The target is a KOW domain-containing protein from Eubacteriales, possibly just one domain of it.

Target sequence: MPWYVLRTAVGKEDWALVLLQRVFDDINIVFPKRRLSWRKKGRVIDVVKPLFSGYLFVSASQRQVIRLNLWLRTQKVDIWFLKVGNFLTPISEQEMIIIRKLLSSDGIVEESQIVKAGQRVMVVSGPLVGLEGIIKECSRRNRRITIGVTVAGEERQVELEGNWVDVY

Starting minibinder, 66 residues: MDGRRLTDFELLEELAELLYFQPDNPEALRRARRLMRRNRRTFRRVRRIAEEEFGPRVSESVFDIQ

Computed backbone of the complex, before any changes:
Amino acid sequence: MPWYVLRTAVGKEDWALVLLQRVFDDINIVFPKRRLSWRKKGRVIDVVKPLFSGYLFVSASQRQVIRLNLWLRTQKVDIWFLKVGNFLTPISEQEMIIIRKLLSSDGIVEESQIVKAGQRVMVVSGPLVGLEGIIKECSRRNRRITIGVTVAGEERQVELEGNWVDVY
Amino acid sequence: MDGRRLTDFELLEELAELLYFQPDNPEALRRARRLMRRNRRTFRRVRRIAEEEFGPRVSESVFDIQ
């Protein structure tokens, strides 16, 4: 089942998810999110943010995508499919495999556990295990790992939570 | 039931099936042009949406040449 990208205005992703799930009960829609920690004076505050602002992913057949898109256009809903030229192109299977590997069952990218071995950074647990090749930079001070993720042929940089730990 | 006109949504669906996923298919384009020709009144009603979704391949000027 191919995957396609739906776009919304930034901050309207949850509204779009609820609307489309209510109207269409036979399509699979995912709104990827990431969990980040914000530390203030010894307290840790969890926040959940979009992985890609204004992006949702839908798994559907070509017929389902046609009907969904035409429904959006005729109802004048401010949600639209990402197109390349005038074509509805699914995102590549490889792109979606990476995105799905990052997500928990709840659709959230959780923190990864990191070990520094000399000048190398190793992921010992969490969503980035086996994906070290997409890591662009790390900030132990900020507890952040910047990754590059390709969506519809364009690389996007995203910050994820990292936890630097000792190896046992 | 040859010659029955498609509704607005039916025409858009048929065009989408032919044009959304097949950029280099001249048979699909030929079929789309035939559908638009057989359904000229319907196409005029949905022309704006069709041109936005499928681009210049569905220009009404195709109908005016012949």
């Amino acid at each position: 089942m191919p995957w396609y990208v739906l776009r919304t205005a930034v901050g309207k992703e949850d509204w779009a998810l609820v609307l489309l799930q209510r109207v269409f009960d036979d399509i699979n829609i995912v709104f990827p999110k990431r969990r980040l920690s914000w530390r203030k004076k010894g307290r840790v505050i969890d926040v959940v943010k979009p992985l890609f602002s204004g992006y949702l992913f839908v798994s559907a057949s070509q017929r389902q995508v046609i009907r969904l898109n035409l429904w959006l256009r005729t109802q004048k809903v401010d949600i639209w499919f990402l197109k390349v030229g005038n074509f509805l192109t699914p995102i590549s299977e490889q792109e979606m495999i990476i995105i799905r590997k990052l997500l928990s069952s709840d659709g959230i990218v959780e923190e990864s556990q990191i070990v520094k071995a000399g000048q190398r950074v190793m992921v010992v647990s969490g969503p980035l295990v086996g994906l070290e090749g997409i890591i662009k930079e790390c900030s132990r001070r900020n507890r952040r790992i910047t990754i590059g993720v390709t969506v519809a042929g364009e690389e996007r940089q995203v910050e994820l939570e990292g936890n630097w730990v000792d190896v046992y | 039931m040859d010659g029955r006109r498609l509704t607005d949504f039916e025409l858009l669906e048929e065009l989408a099936e032919l044009l959304y996923f097949q950029p280099d298919n001249p048979e699909a384009l030929r079929r789309a042009r035939r559908l638009m020709r057989r359904n000229r009144r319907t196409f005029r009603r949905v022309r704006r949406i069709a041109e936005e979704e499928f681009g210049p391949r569905v220009s009404e000027s195709v109908f005016d040449i012949q």

The site centres on a target helix whose hydrophobic I66 and L70 lie among positively charged R63, R67 and R73, with K83, N86, F87 and L88 nearby. The binder's first helix supplies hydrophobic side chains, while glutamates on its first and third helices meet the charges. All structures and outcomes here come from computational prediction rather than measurement.

## Candidate 1: positions 12 and 16

What does L12->I/A16->E do in the binder's first helix?

Prediction: Affinity is expected to decrease. Originally, L12 rests against target L70 and A16 against target I66; the variant cannot be placed reliably. Reshaping the first contact or bringing charge to the second could be responsible.

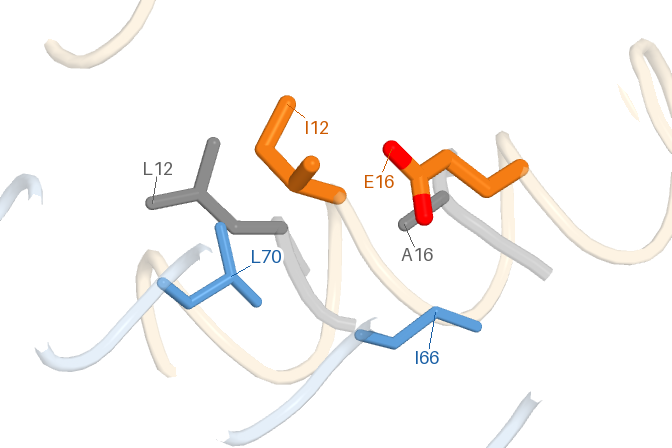
L12->I/A16->E overlaid on the earlier pose near target I66 and L70, with old side chains gray, new ones orange and target residues blue. Only one of the repeated predictions is pictured each time, with dashes for its possible hydrogen bonds; the text goes by what most predictions agree on, which may be fewer bonds.

## Candidate 2: position 54

How does F54->Y fare in the binder's third helix?

Prediction: It is predicted to bind more weakly. F54 only grazes target N86, and the tyrosine version has no dependable pose. The added hydroxyl may be unwelcome, though so faint a contact explains little.

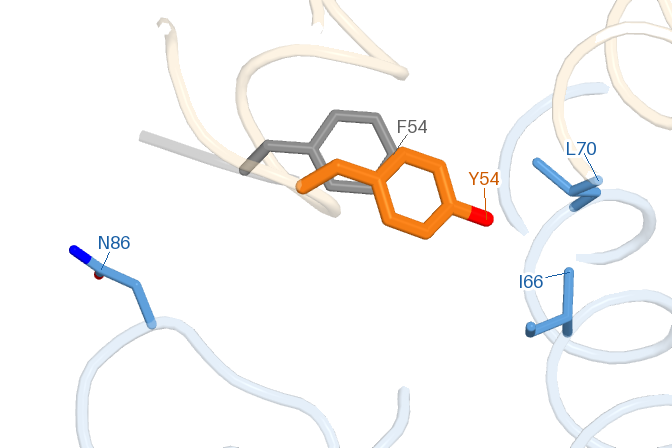
F54->Y with target I66, L70 and N86.

## Candidate 3: position 16

What if the binder's first helix takes A16->F?

Prediction: Predicted affinity decreases. Alanine's methyl group fits against target I66, whereas phenylalanine leaves the binding arrangement uncertain. The ring is hydrophobic too, but probably needs more room than this spot offers.

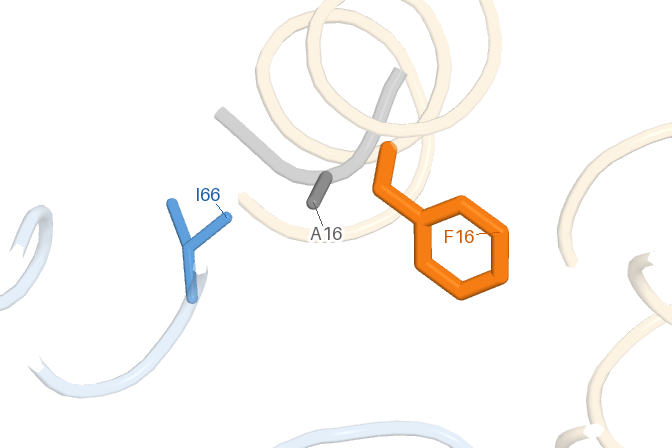
A16->F overlaid on the earlier pose beside target I66.

## Candidate 4: positions 9 and 15

What follows from F9->Q/L15->I in the binder's first helix?

Prediction: The result is a predicted loss, with no convincing pose. F9 had covered target L70, while L15 had no stable target contact. Trading an aromatic ring for a polar amide is a plausible cause, but neither substitution is tested alone.

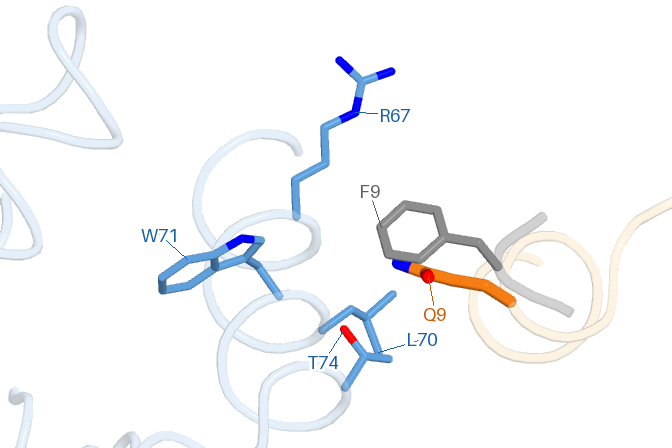
F9->Q overlaid on the earlier pose near target R67, L70, W71 and T74.

## Candidate 5: position 53

How does the binder's third helix respond to E53->Q?

Prediction: The design is predicted to bind worse. E53 forms a hydrogen bond with target N69 and salt bridges with target R73 and K83; with glutamine, placement becomes unreliable. Glutamine is similar in size but neutral, suggesting that the charge matters.

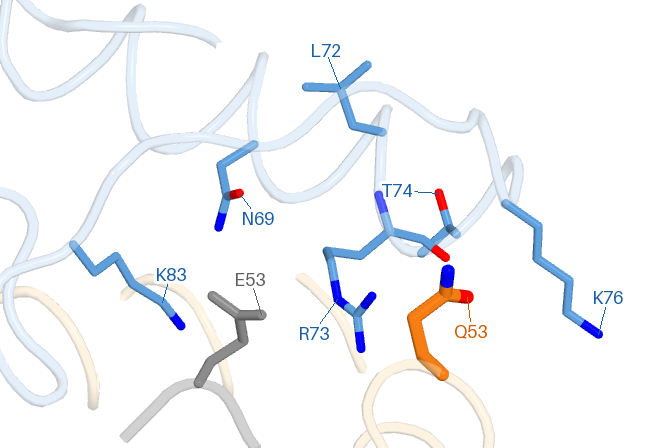
E53->Q overlaid on the earlier pose, with target residues including N69, R73 and K83.

## Candidate 6: positions 20 and 23

What about Y20->K/P23->L, in the binder's first helix and the following loop?

Prediction: Modelled affinity decreases, and the pose is uncertain. Y20 had lain against target I66 and L88 and hydrogen-bonded to target N69, while P23 met target F87. Lysine may suit that largely hydrophobic patch poorly, and removing proline may loosen the loop.

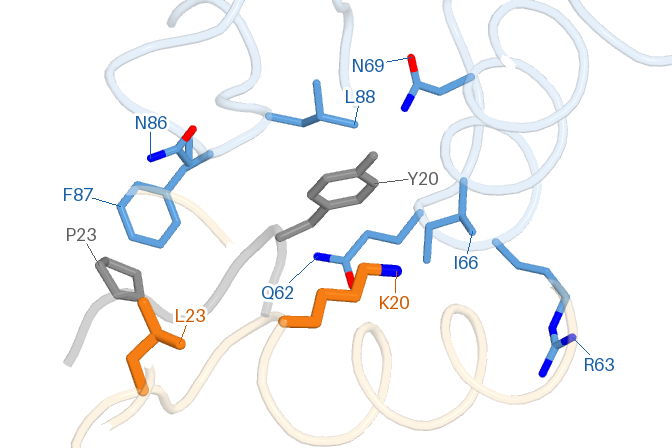
Y20->K/P23->L overlaid on the earlier pose, with target residues including I66, N69, F87 and L88.

## Candidate 7: position 17

What happens with E17->S in the binder's first helix?

Prediction: Predicted affinity is about unchanged. E17 forms a salt bridge with target R63 and leans on target I66, while the shorter serine merely brushes I66. That bridge appears dispensable, but the substitution is not carried forward.

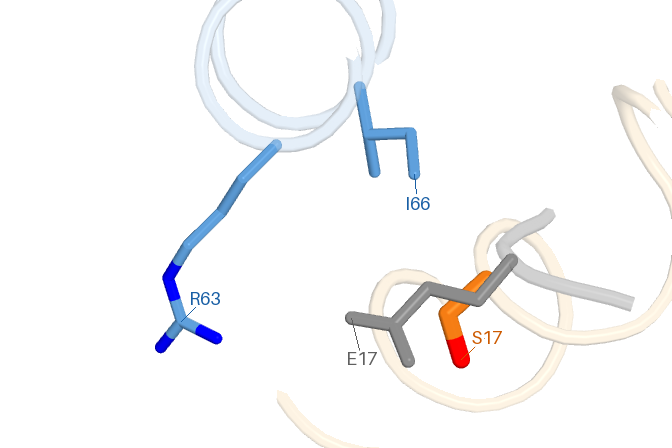
E17->S with target R63 and I66.

## Candidate 8: position 54

Where does F54->H in the third helix leave the binder?

Prediction: It brings a large predicted loss. Histidine is smaller and more polar than phenylalanine, and no trustworthy pose emerges. F54's light touch on target N86 does not account for an effect this size.

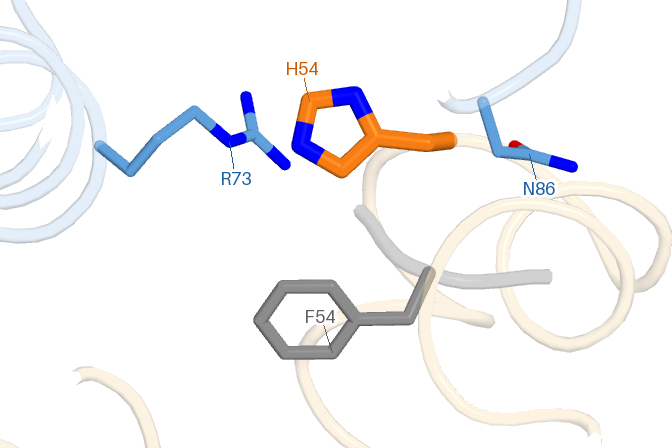
F54->H overlaid on the earlier pose near target R73 and N86.

## Candidate 9: positions 9 and 13

How does F9->M/E13->R affect the binder's first helix?

Prediction: The design is predicted to bind much more weakly, and its placement is unresolved. F9 had contacted target L70, and E13 had paired with target R67. Arginine could turn that attraction into repulsion, although losing the aromatic ring may also contribute.

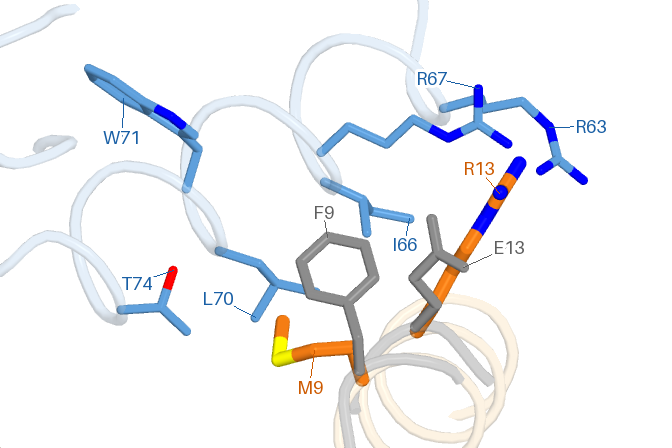
F9->M/E13->R overlaid on the earlier pose, with target residues including R63, R67, L70 and W71.

## Candidate 10: positions 17 and 57

What comes of E17->S/R57->P, in the binder's first and third helices?

Prediction: Computed affinity decreases, with no reliable pose. E17 had bridged to target R63, and R57 only skimmed target F87. Since E17->S alone makes little difference, suspicion falls on proline, which can disrupt a helix.

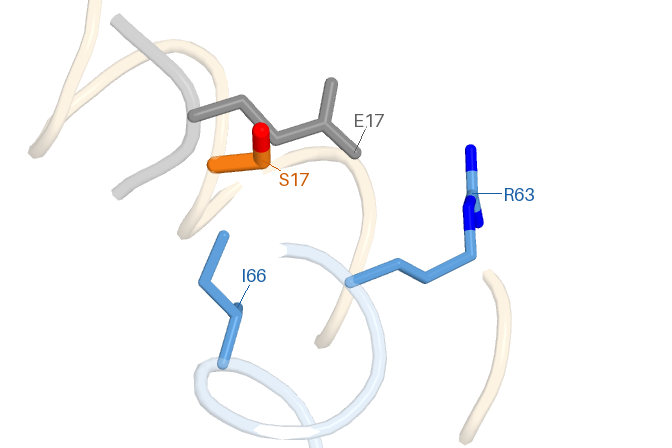
E17->S beside target R63 and I66.

## Candidate 11: positions 28 and 53

What does A28->T/E53->Q do in the binder's second and third helices?

Prediction: This pair gives a predicted loss and an uncertain complex. A28 has no lasting target contact, whereas E53 pairs with target R73 and K83. As candidate 5 suggests, neutralizing E53 could be explanation enough.

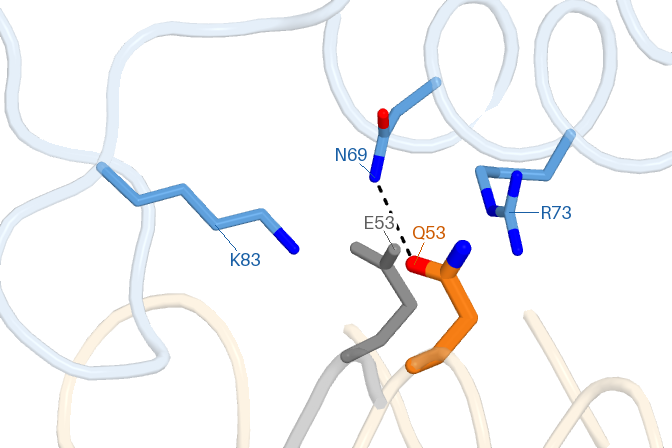
E53->Q with target N69, R73 and K83.

## Candidate 12: position 12

How does L12->V fare in the binder's first helix?

Prediction: Predicted affinity decreases sharply. Leucine sits against target L70, while the valine variant finds no clear placement. Valine and the earlier isoleucine both branch next to the backbone, which may spoil the fit and suit a helix less well.

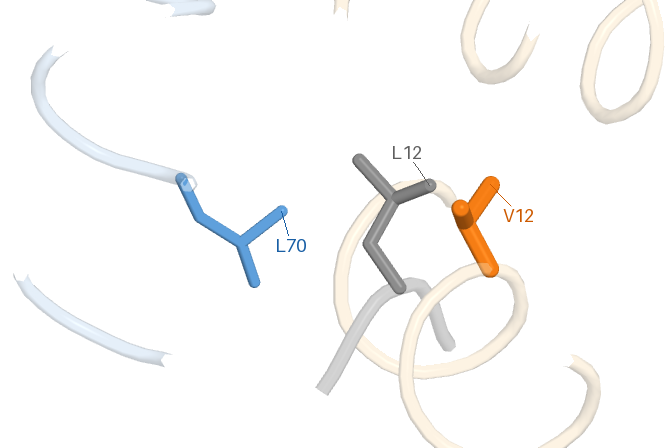
L12->V overlaid on the earlier pose beside target L70.

## Candidate 13: position 16

What if the binder's first helix carries A16->I?

Prediction: It is predicted to bind worse. Alanine's contact with target I66 gives way to a doubtful pose. Glutamate, phenylalanine and isoleucine differ chemically but are all larger than alanine, pointing to limited space.

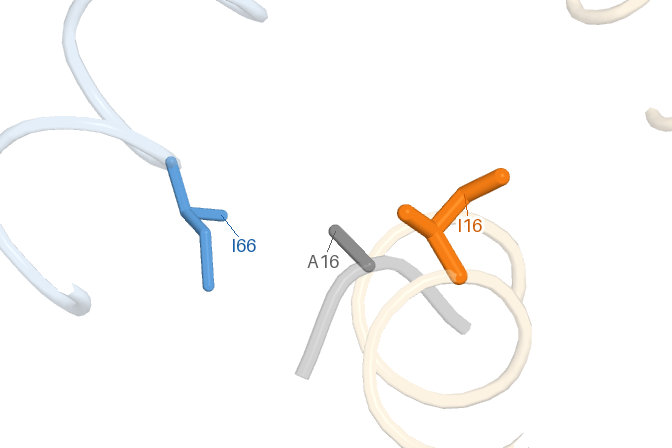
A16->I overlaid on the earlier pose beside target I66.

## Candidate 14: position 54

What is the effect of F54->R in the binder's third helix?

Prediction: Affinity is predicted to decrease, and the pose is unsettled. F54's marginal contact with target N86 offers little explanation. Tyrosine, histidine and arginine all add polarity, so this position may need a nonpolar side chain.

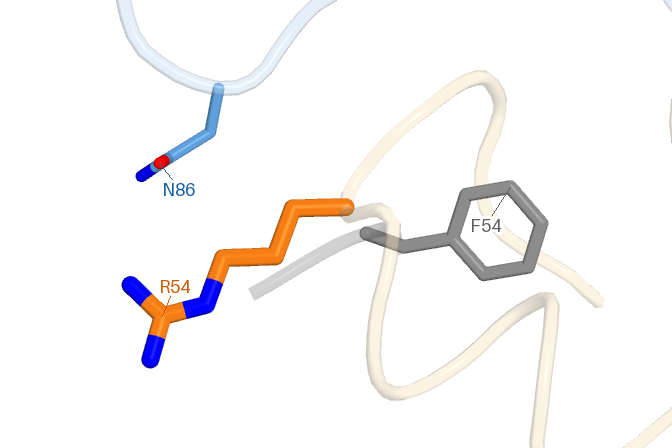
F54->R with target N86.

## Candidate 15: positions 20 and 23

How does Y20->M/P23->M play out in the binder's first helix and adjoining loop?

Prediction: A predicted loss follows, without a dependable pose. Flexible methionines may poorly replace the rings that met target I66, L88 and F87, and they lack tyrosine's hydroxyl. The two effects cannot be separated.

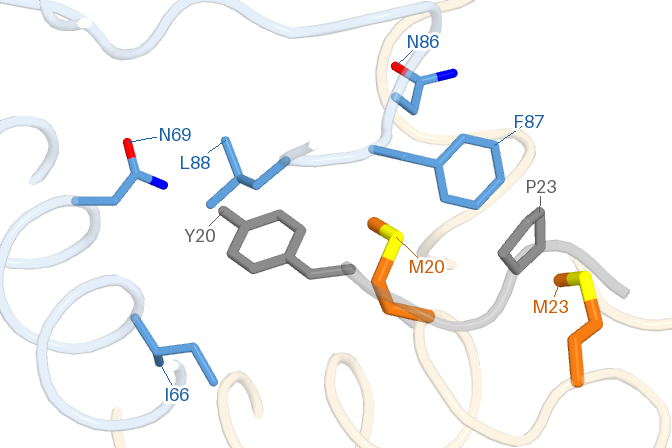
Y20->M/P23->M overlaid on the earlier pose near target I66, N69, N86, F87 and L88.

## Candidate 16: positions 19 and 57

What about L19->F/R57->N, in the binder's first and third helices?

Prediction: The variant is predicted to bind more weakly. Both original residues only graze target F87, and the new complex is uncertain. These contacts leave the result unexplained.

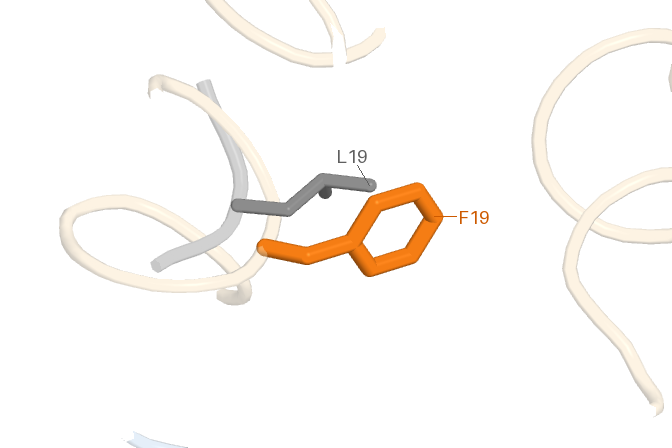
L19->F, with no target residue close enough to draw.

## Candidate 17: position 1

What happens with M1->Q at the binder's N-terminus?

Prediction: It brings a large predicted gain and replaces the starting sequence as the best design so far. Neither methionine nor glutamine holds a steady target contact, yet the pose shifts. Binder D8 now meets target T74, and binder F9 adds packing against target R67 and W71. Meanwhile, binder A16 and E17 leave target I66, and binder Y20 loses its hydrogen bond to target N69.

Fuller packing around F9's ring may underlie the predicted gain, but the contacts do not reveal why this substitution moves the binder.

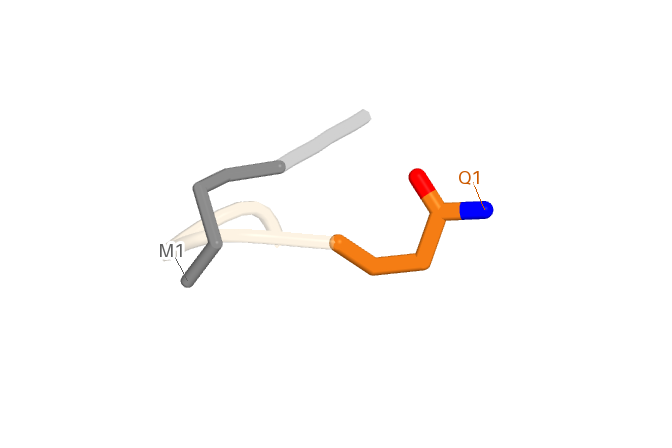
M1->Q with the old binder overlaid on the new pose and no target residue close enough to draw.

## Candidate 18: positions 8 and 49

With Q1 retained, what does D8->R/I49->V do in the binder's first and third helices?

Prediction: The design is predicted to bind more tightly, and both substitutions are kept. R8 preserves D8's packing against target T74 and adds a hydrogen bond to its backbone. The smaller V49 rests on target R73, as I49 did. Arginine's reach and hydrogen-bond donors may help, but neither substitution can be credited alone.

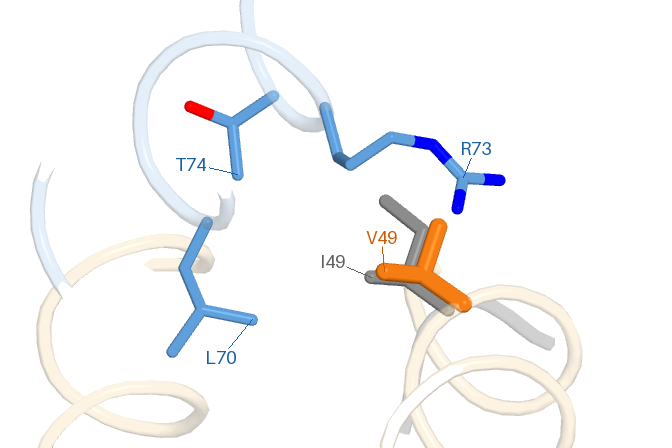
I49->V with target L70, R73 and T74.

## The resulting design

The best design overall carries M1->Q/D8->R/I49->V. It has a confidently modelled interface and is predicted to bind far better than the start.

Final sequence: QDGRRLTRFELLEELAELLYFQPDNPEALRRARRLMRRNRRTFRRVRRVAEEEFGPRVSESVFDIQ

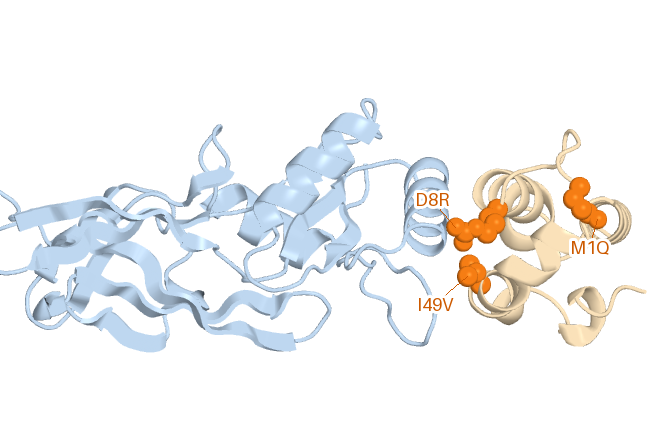
The final complex, with the target pale blue, the binder pale orange and side chains that differ from the start as orange spheres.

## What this target wants

The predictions favor a hydrophobic centre. Binder F9, L12 and F54 gather around target L70 in the final pose, which may explain the sensitivity of position 54. Binder Y20 and F21 cover target I66 with their rings, and binder P56 meets target F87.

Around that centre, they favor acidic side chains facing the target's positive charges: binder E53 with target R73 and K83, binder E52 with target R73, and binder E13 with target R67. E53 has the clearest support, while binder E17's bridge to target R63 looks optional. The predictions also favor binder Q1, apparently indirectly, and binder R8 and V49 together.

To preserve predicted affinity, avoid enlarging binder A16, replacing L12 with a side chain that branches next to the backbone, neutralizing E53 or making position 54 more polar.